The binder covers a surface of its target, an NTF2 domain-containing protein from Microbotryomycetes, that combines helices, loops and strands and mixes aromatic side chains with charged ones. All structures and outcomes here are computed predictions, untested by experiment.

Target sequence: MWFATRFDMAATLSSVEQLVVNATKQAEIFVEAFYAAQDSSIAERAAKVQPLYSPAARITWNGNPIPYNDLPAFLERMPKSLHEVQAFDCHPISGSATGAPPSLVLSVSGQVTHGDNGPPSTGTIHARDFDFLPRVFSQSLILVHDPTAPPIGAPENGAPGSGSQYRISADSFRFC

Starting minibinder, 70 residues: RYLEFGDFRFRLTQTYRLEDGSRVLVYEFEPRRDGPDSLIAAFARAYVVFDPDGTTYFYISFGDYFLRLR

Predicted complex (target, then binder):
Amino acid sequence: MWFATRFDMAATLSSVEQLVVNATKQAEIFVEAFYAAQDSSIAERAAKVQPLYSPAARITWNGNPIPYNDLPAFLERMPKSLHEVQAFDCHPISGSATGAPPSLVLSVSGQVTHGDNGPPSTGTIHARDFDFLPRVFSQSLILVHDPTAPPIGAPENGAPGSGSQYRISADSFRFC
Amino acid sequence: RYLEFGDFRFRLTQTYRLEDGSRVLVYEFEPRRDGPDSLIAAFARAYVVFDPDGTTYFYISFGDYFLRLR
């Protein structure tokens, strides 16, 4: 018996590590695409955001449950947003032991402002300007890999398999 | 930690200190047990403002309205 077994063992160890590395990269791509979609024009936002969710996703916004099919109408009422992500943590939670891409828990925090004019400038702030003050937020996401999903965030000239095939299966957003 | 107004519940999320010495407590709408009738109420806000002279103001932001209630 020659050395075929040694090559198989090395490939197995590398394969597990590659799954985790790839999942982390896809999570980073997903987060960038997700907040870019959230911050897009009000006319485009619902069409860009809804496909990032699984149709079975459980969604809450400040404790408000939002059915998947109501998400476009909910987003239509949200003022223009600008998210500044300040912290991001990603943890695999399932699937990695079986050779499939793992599901992921993401914790995101940062600041968001709402309104076309951005946050108030310095000087006197009137009561009517309070809605435009920046808010600290946190958002928890469960991402599940879908090998049939079109990749998102892939560069036009990127290698095959670039981008992210993760989709949101659970979403909890809160102001802090 | 919570402000209630009729059937609406608001959670304290942030406090700001303005340059004139006023303090603004920001409250975000949080439903009790409703489904997403949230399409109308989800972005409702309440603000409590403590003026430097001790006067308290109460505001509600809802839809296109921004109302002082006190």

Each round makes replacements in the baseline, the best binder so far.

## Round 1: E28Y+L39Q

Binder Glu28, in strand 3, forms a salt bridge with target Arg135 and touches Phe175, while Leu39, in the binder's helix, rests on target Phe74. The pair is modeled here, and it appears to impair binding severely. No reliable bound arrangement emerges, perhaps through loss of the charge pair, the nonpolar contact or both.

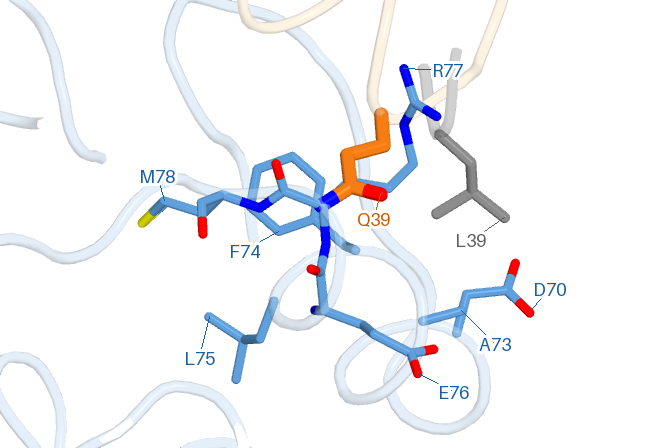
L39Q on the earlier pose near target Phe74 and Arg77, with the old side chain gray, the new one orange and target residues blue. Each close-up shows one of several predicted models, with close polar atoms joined by dashes; the text follows the consensus of the predictions, so the two can differ.

## Round 2: L18H+Y47F

Binder Leu18 and Tyr47 both lie against target Phe130, and the tyrosine also hydrogen-bonds to target Asp131 and Arg135. Judged against the baseline, the pair confers much weaker predicted binding. The binder has no clear placement. Phenylalanine lacks the hydroxyl and histidine is more polar than leucine, so either could be responsible.

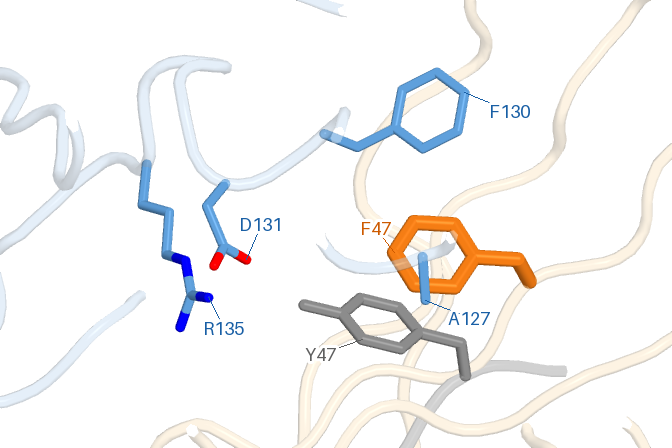
Y47F beside target Phe130, Asp131 and Arg135.

## Round 3: S22R+E28D

In binder strand 3, Ser22 has no lasting contact and Glu28 pairs with target Arg135. Should the binder carry both replacements, its affinity is predicted to rise. Arg22 hydrogen-bonds to the backbone of target Ile125, and the shorter Asp28 keeps the salt bridge. Binder Thr13 and Gln14 gain hydrogen bonds to Arg135, though binder Glu30 loses its bridge to target Arg174. Arginine's reach may help, but this round cannot divide the credit. Both enter the baseline.

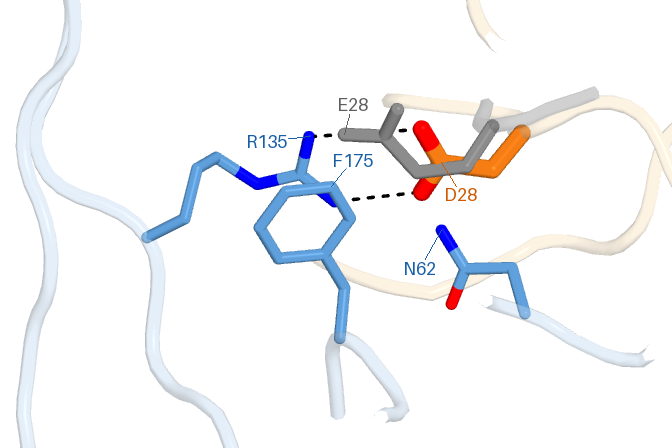
E28D beside target Asn62, Arg135 and Phe175.

## Round 4: I40D

Ile40, in the binder's helix, only grazes target Arg77. Aspartate is modeled here, and it appears to leave binding about the same. It forms a salt bridge with Arg77, whose benefit may be offset by the cost of shedding water. The baseline keeps isoleucine.

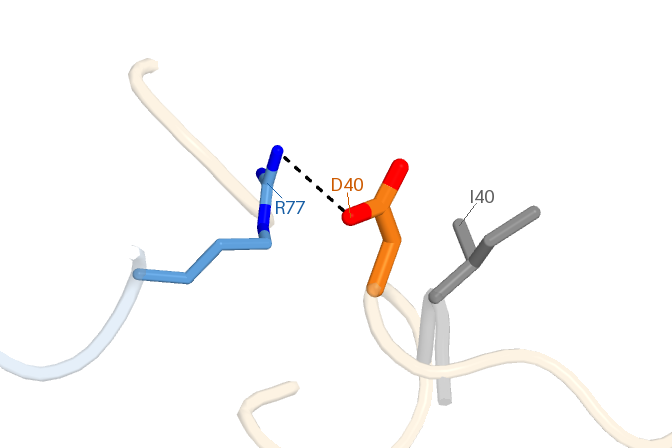
I40D beside target Arg77.

## Round 5: F43T

Phe43, in a binder loop, nestles among target Trp61, Phe74, Arg77 and Met78. Relative to the baseline, threonine confers greatly diminished predicted binding. No convincing complex forms, probably because a small polar side chain cannot fill this largely hydrophobic site.

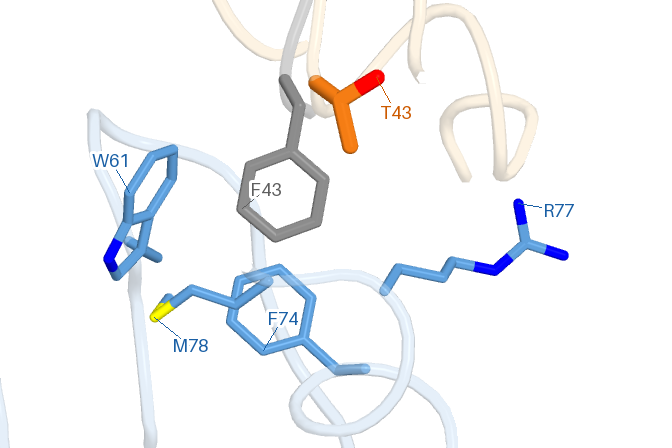
F43T on the earlier pose, among target Trp61, Phe74, Arg77 and Met78.

## Round 6: D28E+S61Q

Binder Asp28 pairs with target Arg135, and binder Ser61, in strand 5, hydrogen-bonds to target Asp131. Should both be lengthened, affinity is expected to fall sharply. The docking becomes uncertain. Since glutamate serves at position 28 in the starting design, crowding by glutamine is the likelier cause, though it is not tested alone.

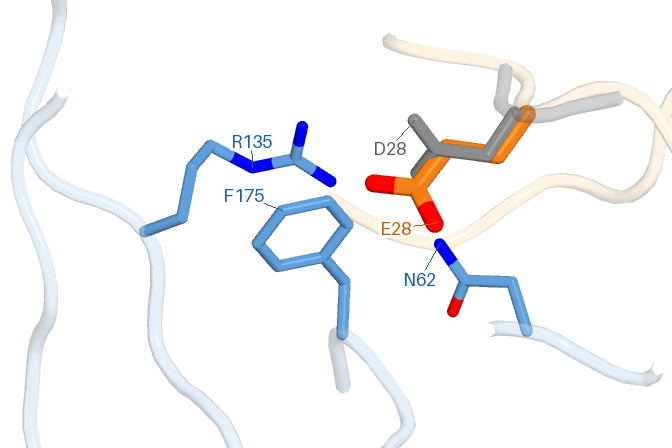
D28E on the earlier pose, near target Asn62, Arg135 and Phe175.

## Round 7: R22M

Binder Arg22 hydrogen-bonds to the backbone of target Ile125. The modeled methionine appears to impair binding. It makes no persistent contact, which suggests that this position needs a hydrogen-bond donor as well as length. Arginine stays.

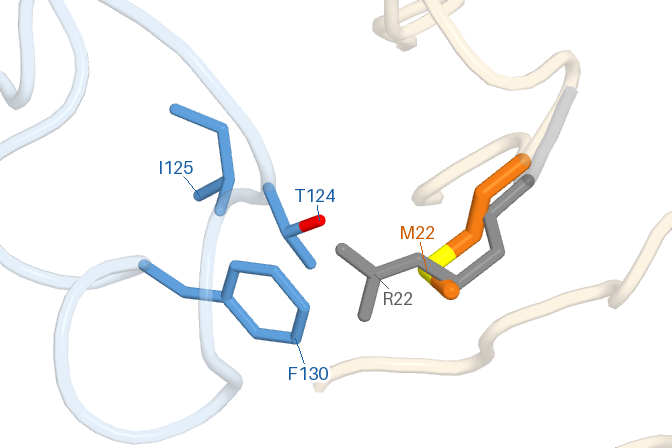
R22M near target Thr124, Ile125 and Phe130.

## Round 8: A42Q+Y59F

Ala42, in the binder's helix, touches target Asn64, and binder Tyr59, in strand 5, touches target Ala127. Compared with the baseline, the pair confers far poorer predicted binding. The binder sits differently, with Phe59 against target Ile125, His126, Ala127 and Phe130, and Gln42 just brushing target Asn62. The extra local packing may come at the expense of the overall fit.

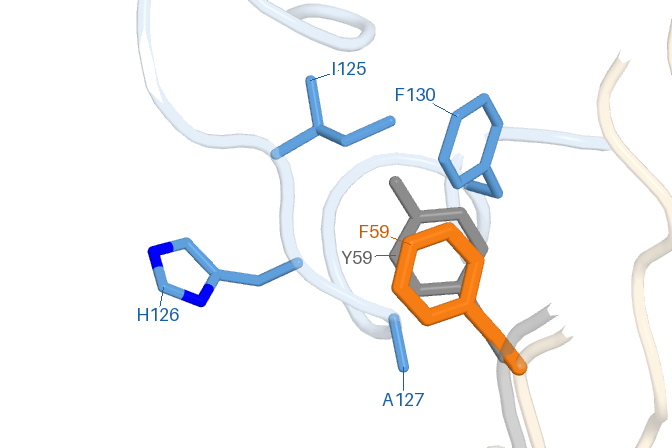
Y59F near target Ile125, His126, Ala127 and Phe130, with the old binder laid onto the new pose.

## Round 9: V26E

Val26, in binder strand 3, lies against target Arg135. Should the binder carry glutamate here, its computed affinity rises. Glu26 forms a salt bridge with Arg135, plausibly a better match for that charge than valine offers. Binder Asp28 now hydrogen-bonds to target Asn62, and binder Ala42 gains contact with target Trp61 and Phe74, while binder Thr13 and Gln14 lose their bonds to Arg135. V26E joins the baseline.

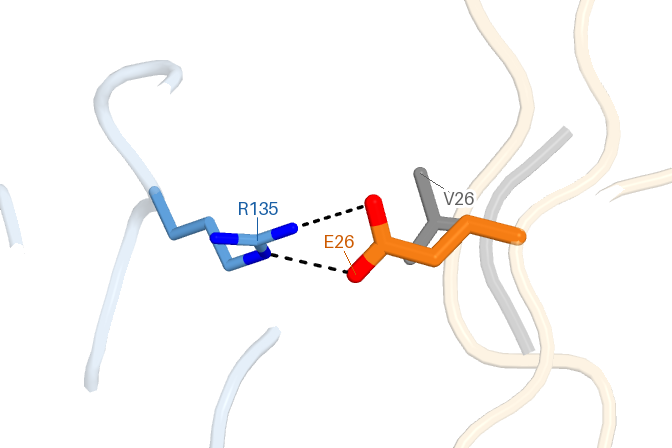
V26E beside target Arg135.

## Round 10: L39K+A42Q

Binder Leu39 now contacts target Ile66, Asp70 and Phe74, and binder Ala42 meets target Trp61, Asn64 and Phe74. Modeled together, the replacements appear to weaken binding greatly. No dependable pose remains, likely because long polar side chains suit this snug aromatic patch poorly.

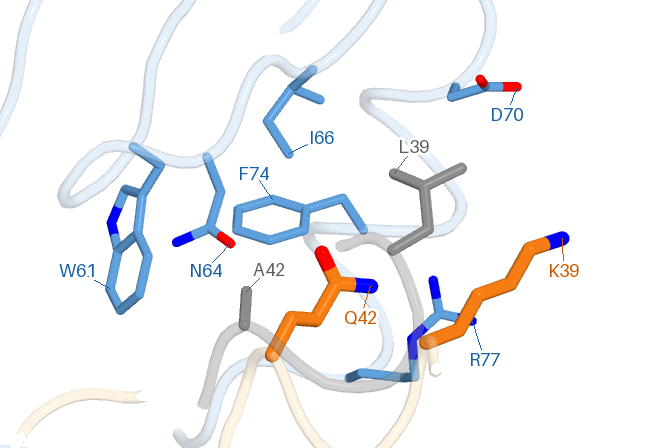
L39K+A42Q on the earlier pose, near target Trp61, Asn64, Ile66 and Phe74.

## Round 11: E26Q

Binder Glu26 holds the salt bridge to target Arg135. Judged against the baseline, glutamine confers much weaker predicted binding. The interface is no longer well defined. Glutamine is about the same size but neutral, which points to the charge as what matters.

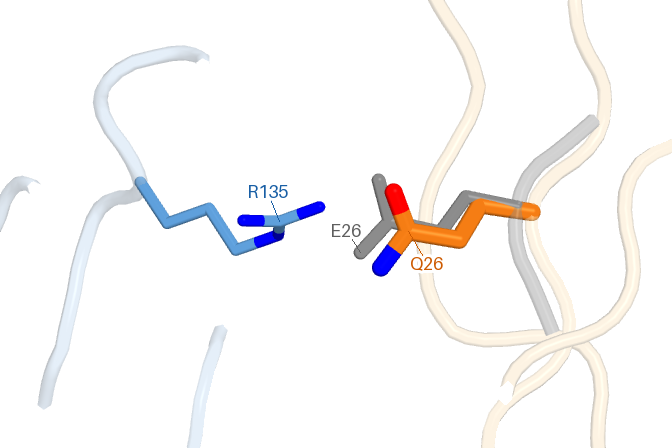
E26Q on the earlier pose, beside target Arg135.

## Round 12: L39R

Binder Leu39 sits against target Ile66, Asp70 and Phe74. Should it become arginine, affinity is predicted to drop steeply. The binder finds no settled position, even with Asp70 as a possible partner. As with the glutamine and lysine variants, lost hydrophobic packing is a plausible cause.

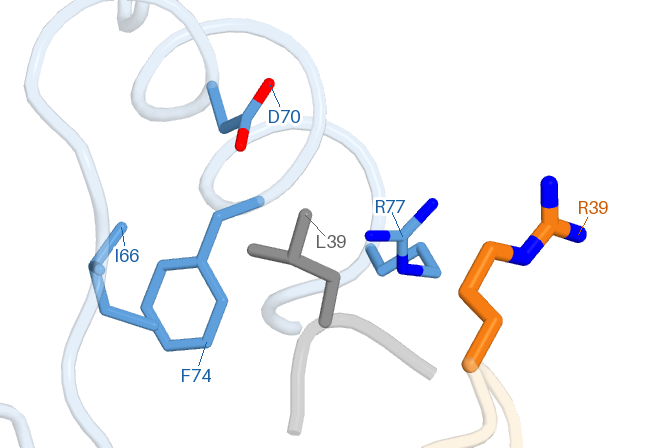
L39R on the earlier pose, near target Ile66, Asp70 and Phe74.

## Round 13: F29Y+P31L

Binder Phe29 touches target Asn64, and binder Pro31 lies on target Gly63 and Asn64. This modeled pair appears to impair binding badly. The complex cannot be placed with confidence. Added bulk may crowd the target's loop, or losing proline may loosen the binder's own.

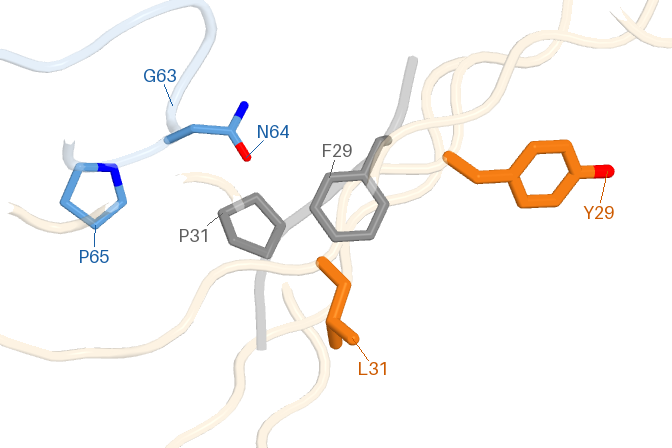
F29Y+P31L on the earlier pose, beside target Gly63, Asn64 and Pro65.

## Round 14: Y47I

Tyr47, in binder strand 4, rests on target Phe130 and hydrogen-bonds to Asp131 and Arg135. Set against the baseline, isoleucine confers far weaker predicted binding. No clear binding mode survives. Both this and the earlier phenylalanine variant lack the hydroxyl, consistent with a role for its hydrogen bonds.

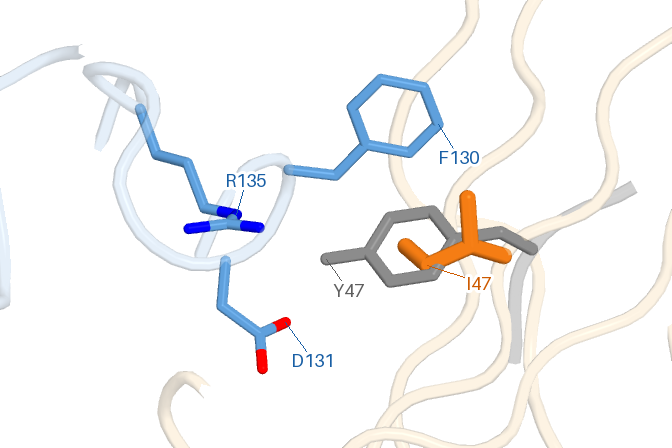
Y47I on the earlier pose, near target Phe130, Asp131 and Arg135.

## Round 15: R11K

Arg11, in binder strand 2, lies close to the like charge of target Arg174. Should the binder carry lysine instead, its expected affinity falls a long way. The bound arrangement is uncertain, and the contacts do not explain why so mild a change costs so much.

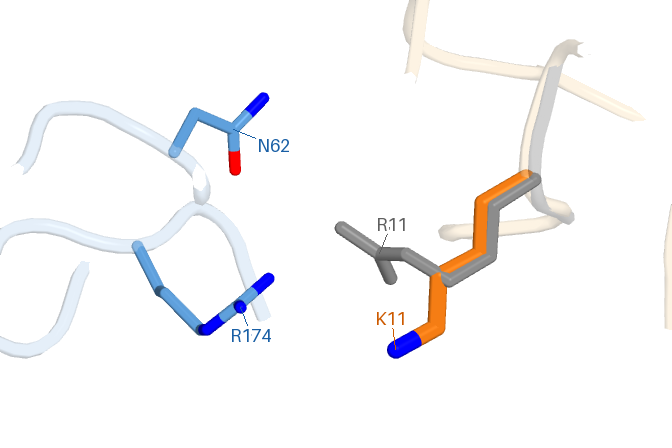
R11K on the earlier pose, near target Asn62 and Arg174.

## Round 16: R11T

Binder Arg11, next to target Arg174, now becomes a small neutral residue. The modeled threonine appears to impair binding severely. No trustworthy pose results, although the apparent repulsion is gone. Arginine may have a role that its contacts do not reveal.

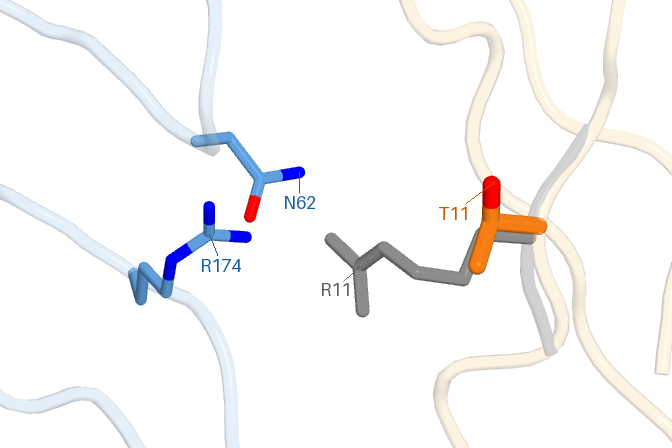
R11T on the earlier pose, near target Asn62 and Arg174.

## Round 17: R22A+I40A

Binder Arg22 bonds to the backbone of target Ile125, while binder Ile40 skims target Arg77. Against the baseline, the alanines confer greatly reduced predicted binding. Placement is unreliable. Losing the arginine's bond probably contributes, as in round 7, but trimming the isoleucine may matter too.

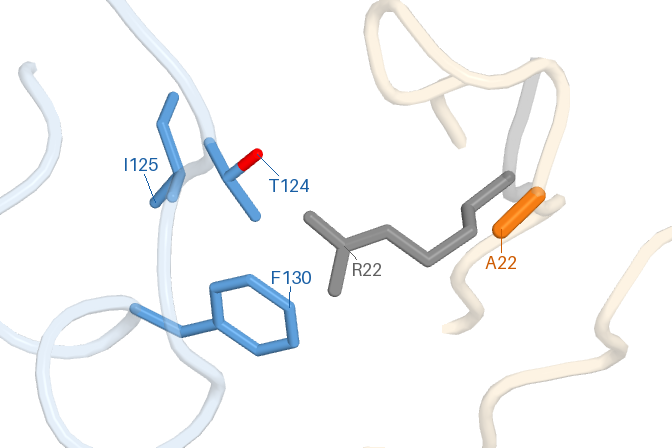
R22A on the earlier pose, near target Thr124, Ile125 and Phe130.

## Round 18: I40D

Binder Ile40 still has only glancing contact with target Arg77, but the baseline now includes Glu26. Should this binder carry aspartate, its affinity is predicted to fall sharply. No credible complex emerges, although the same replacement is about neutral in round 4. The contacts do not explain the difference; V26E may seat the helix in a less tolerant way.

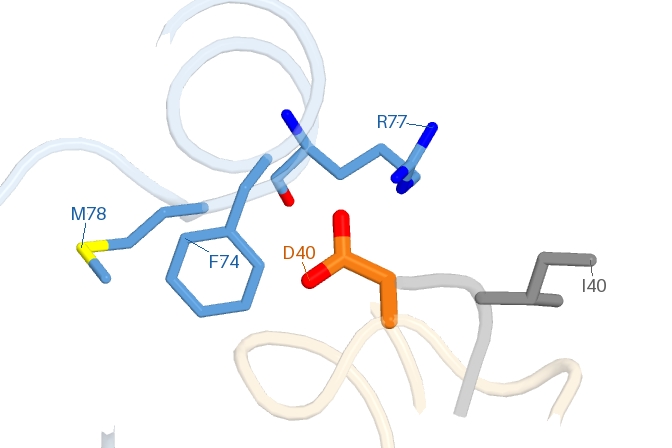
I40D on the earlier pose, near target Phe74, Arg77 and Met78.

## What the predictions favor

The best design carries S22R+V26E+E28D and is predicted to bind far better than the start, with a confidently modeled interface.

Final sequence: RYLEFGDFRFRLTQTYRLEDGRRVLEYDFEPRRDGPDSLIAAFARAYVVFDPDGTTYFYISFGDYFLRLR

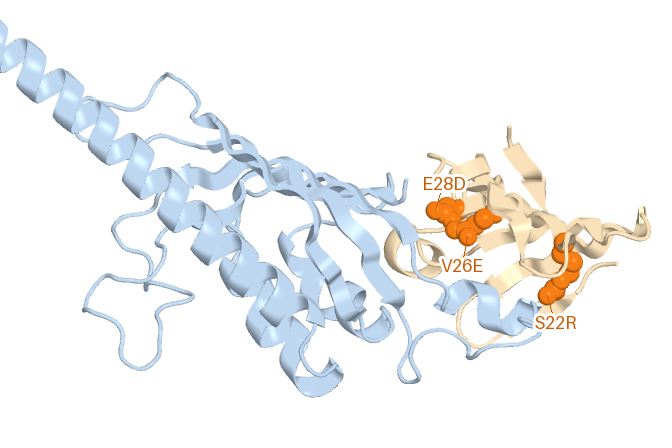
The final complex, with the target pale blue, the binder pale orange and the S22R+V26E+E28D side chains as orange spheres.

The predictions favor nonpolar side chains against the target patch around Trp61 and Phe74: leucine at binder position 39, a large aromatic at 43 and probably a small residue at 42, which is only changed in pairs. On the binder's sheet, they favor a negative charge at 26 for target Arg135, a long hydrogen-bond donor at 22 for the backbone of target Ile125, and tyrosine at 47 to meet target Phe130, Asp131 and Arg135. Binder Asp28 fits this arrangement, though its own contribution is not isolated.

They disfavor polar or charged replacements facing the aromatic patch, neutralizing binder Glu26 and replacing binder Tyr47. They also favor keeping the binder's Arg11 and Ile40, whose contacts make them look dispensable, and rechecking any seemingly harmless replacement once the rest of the binder has changed.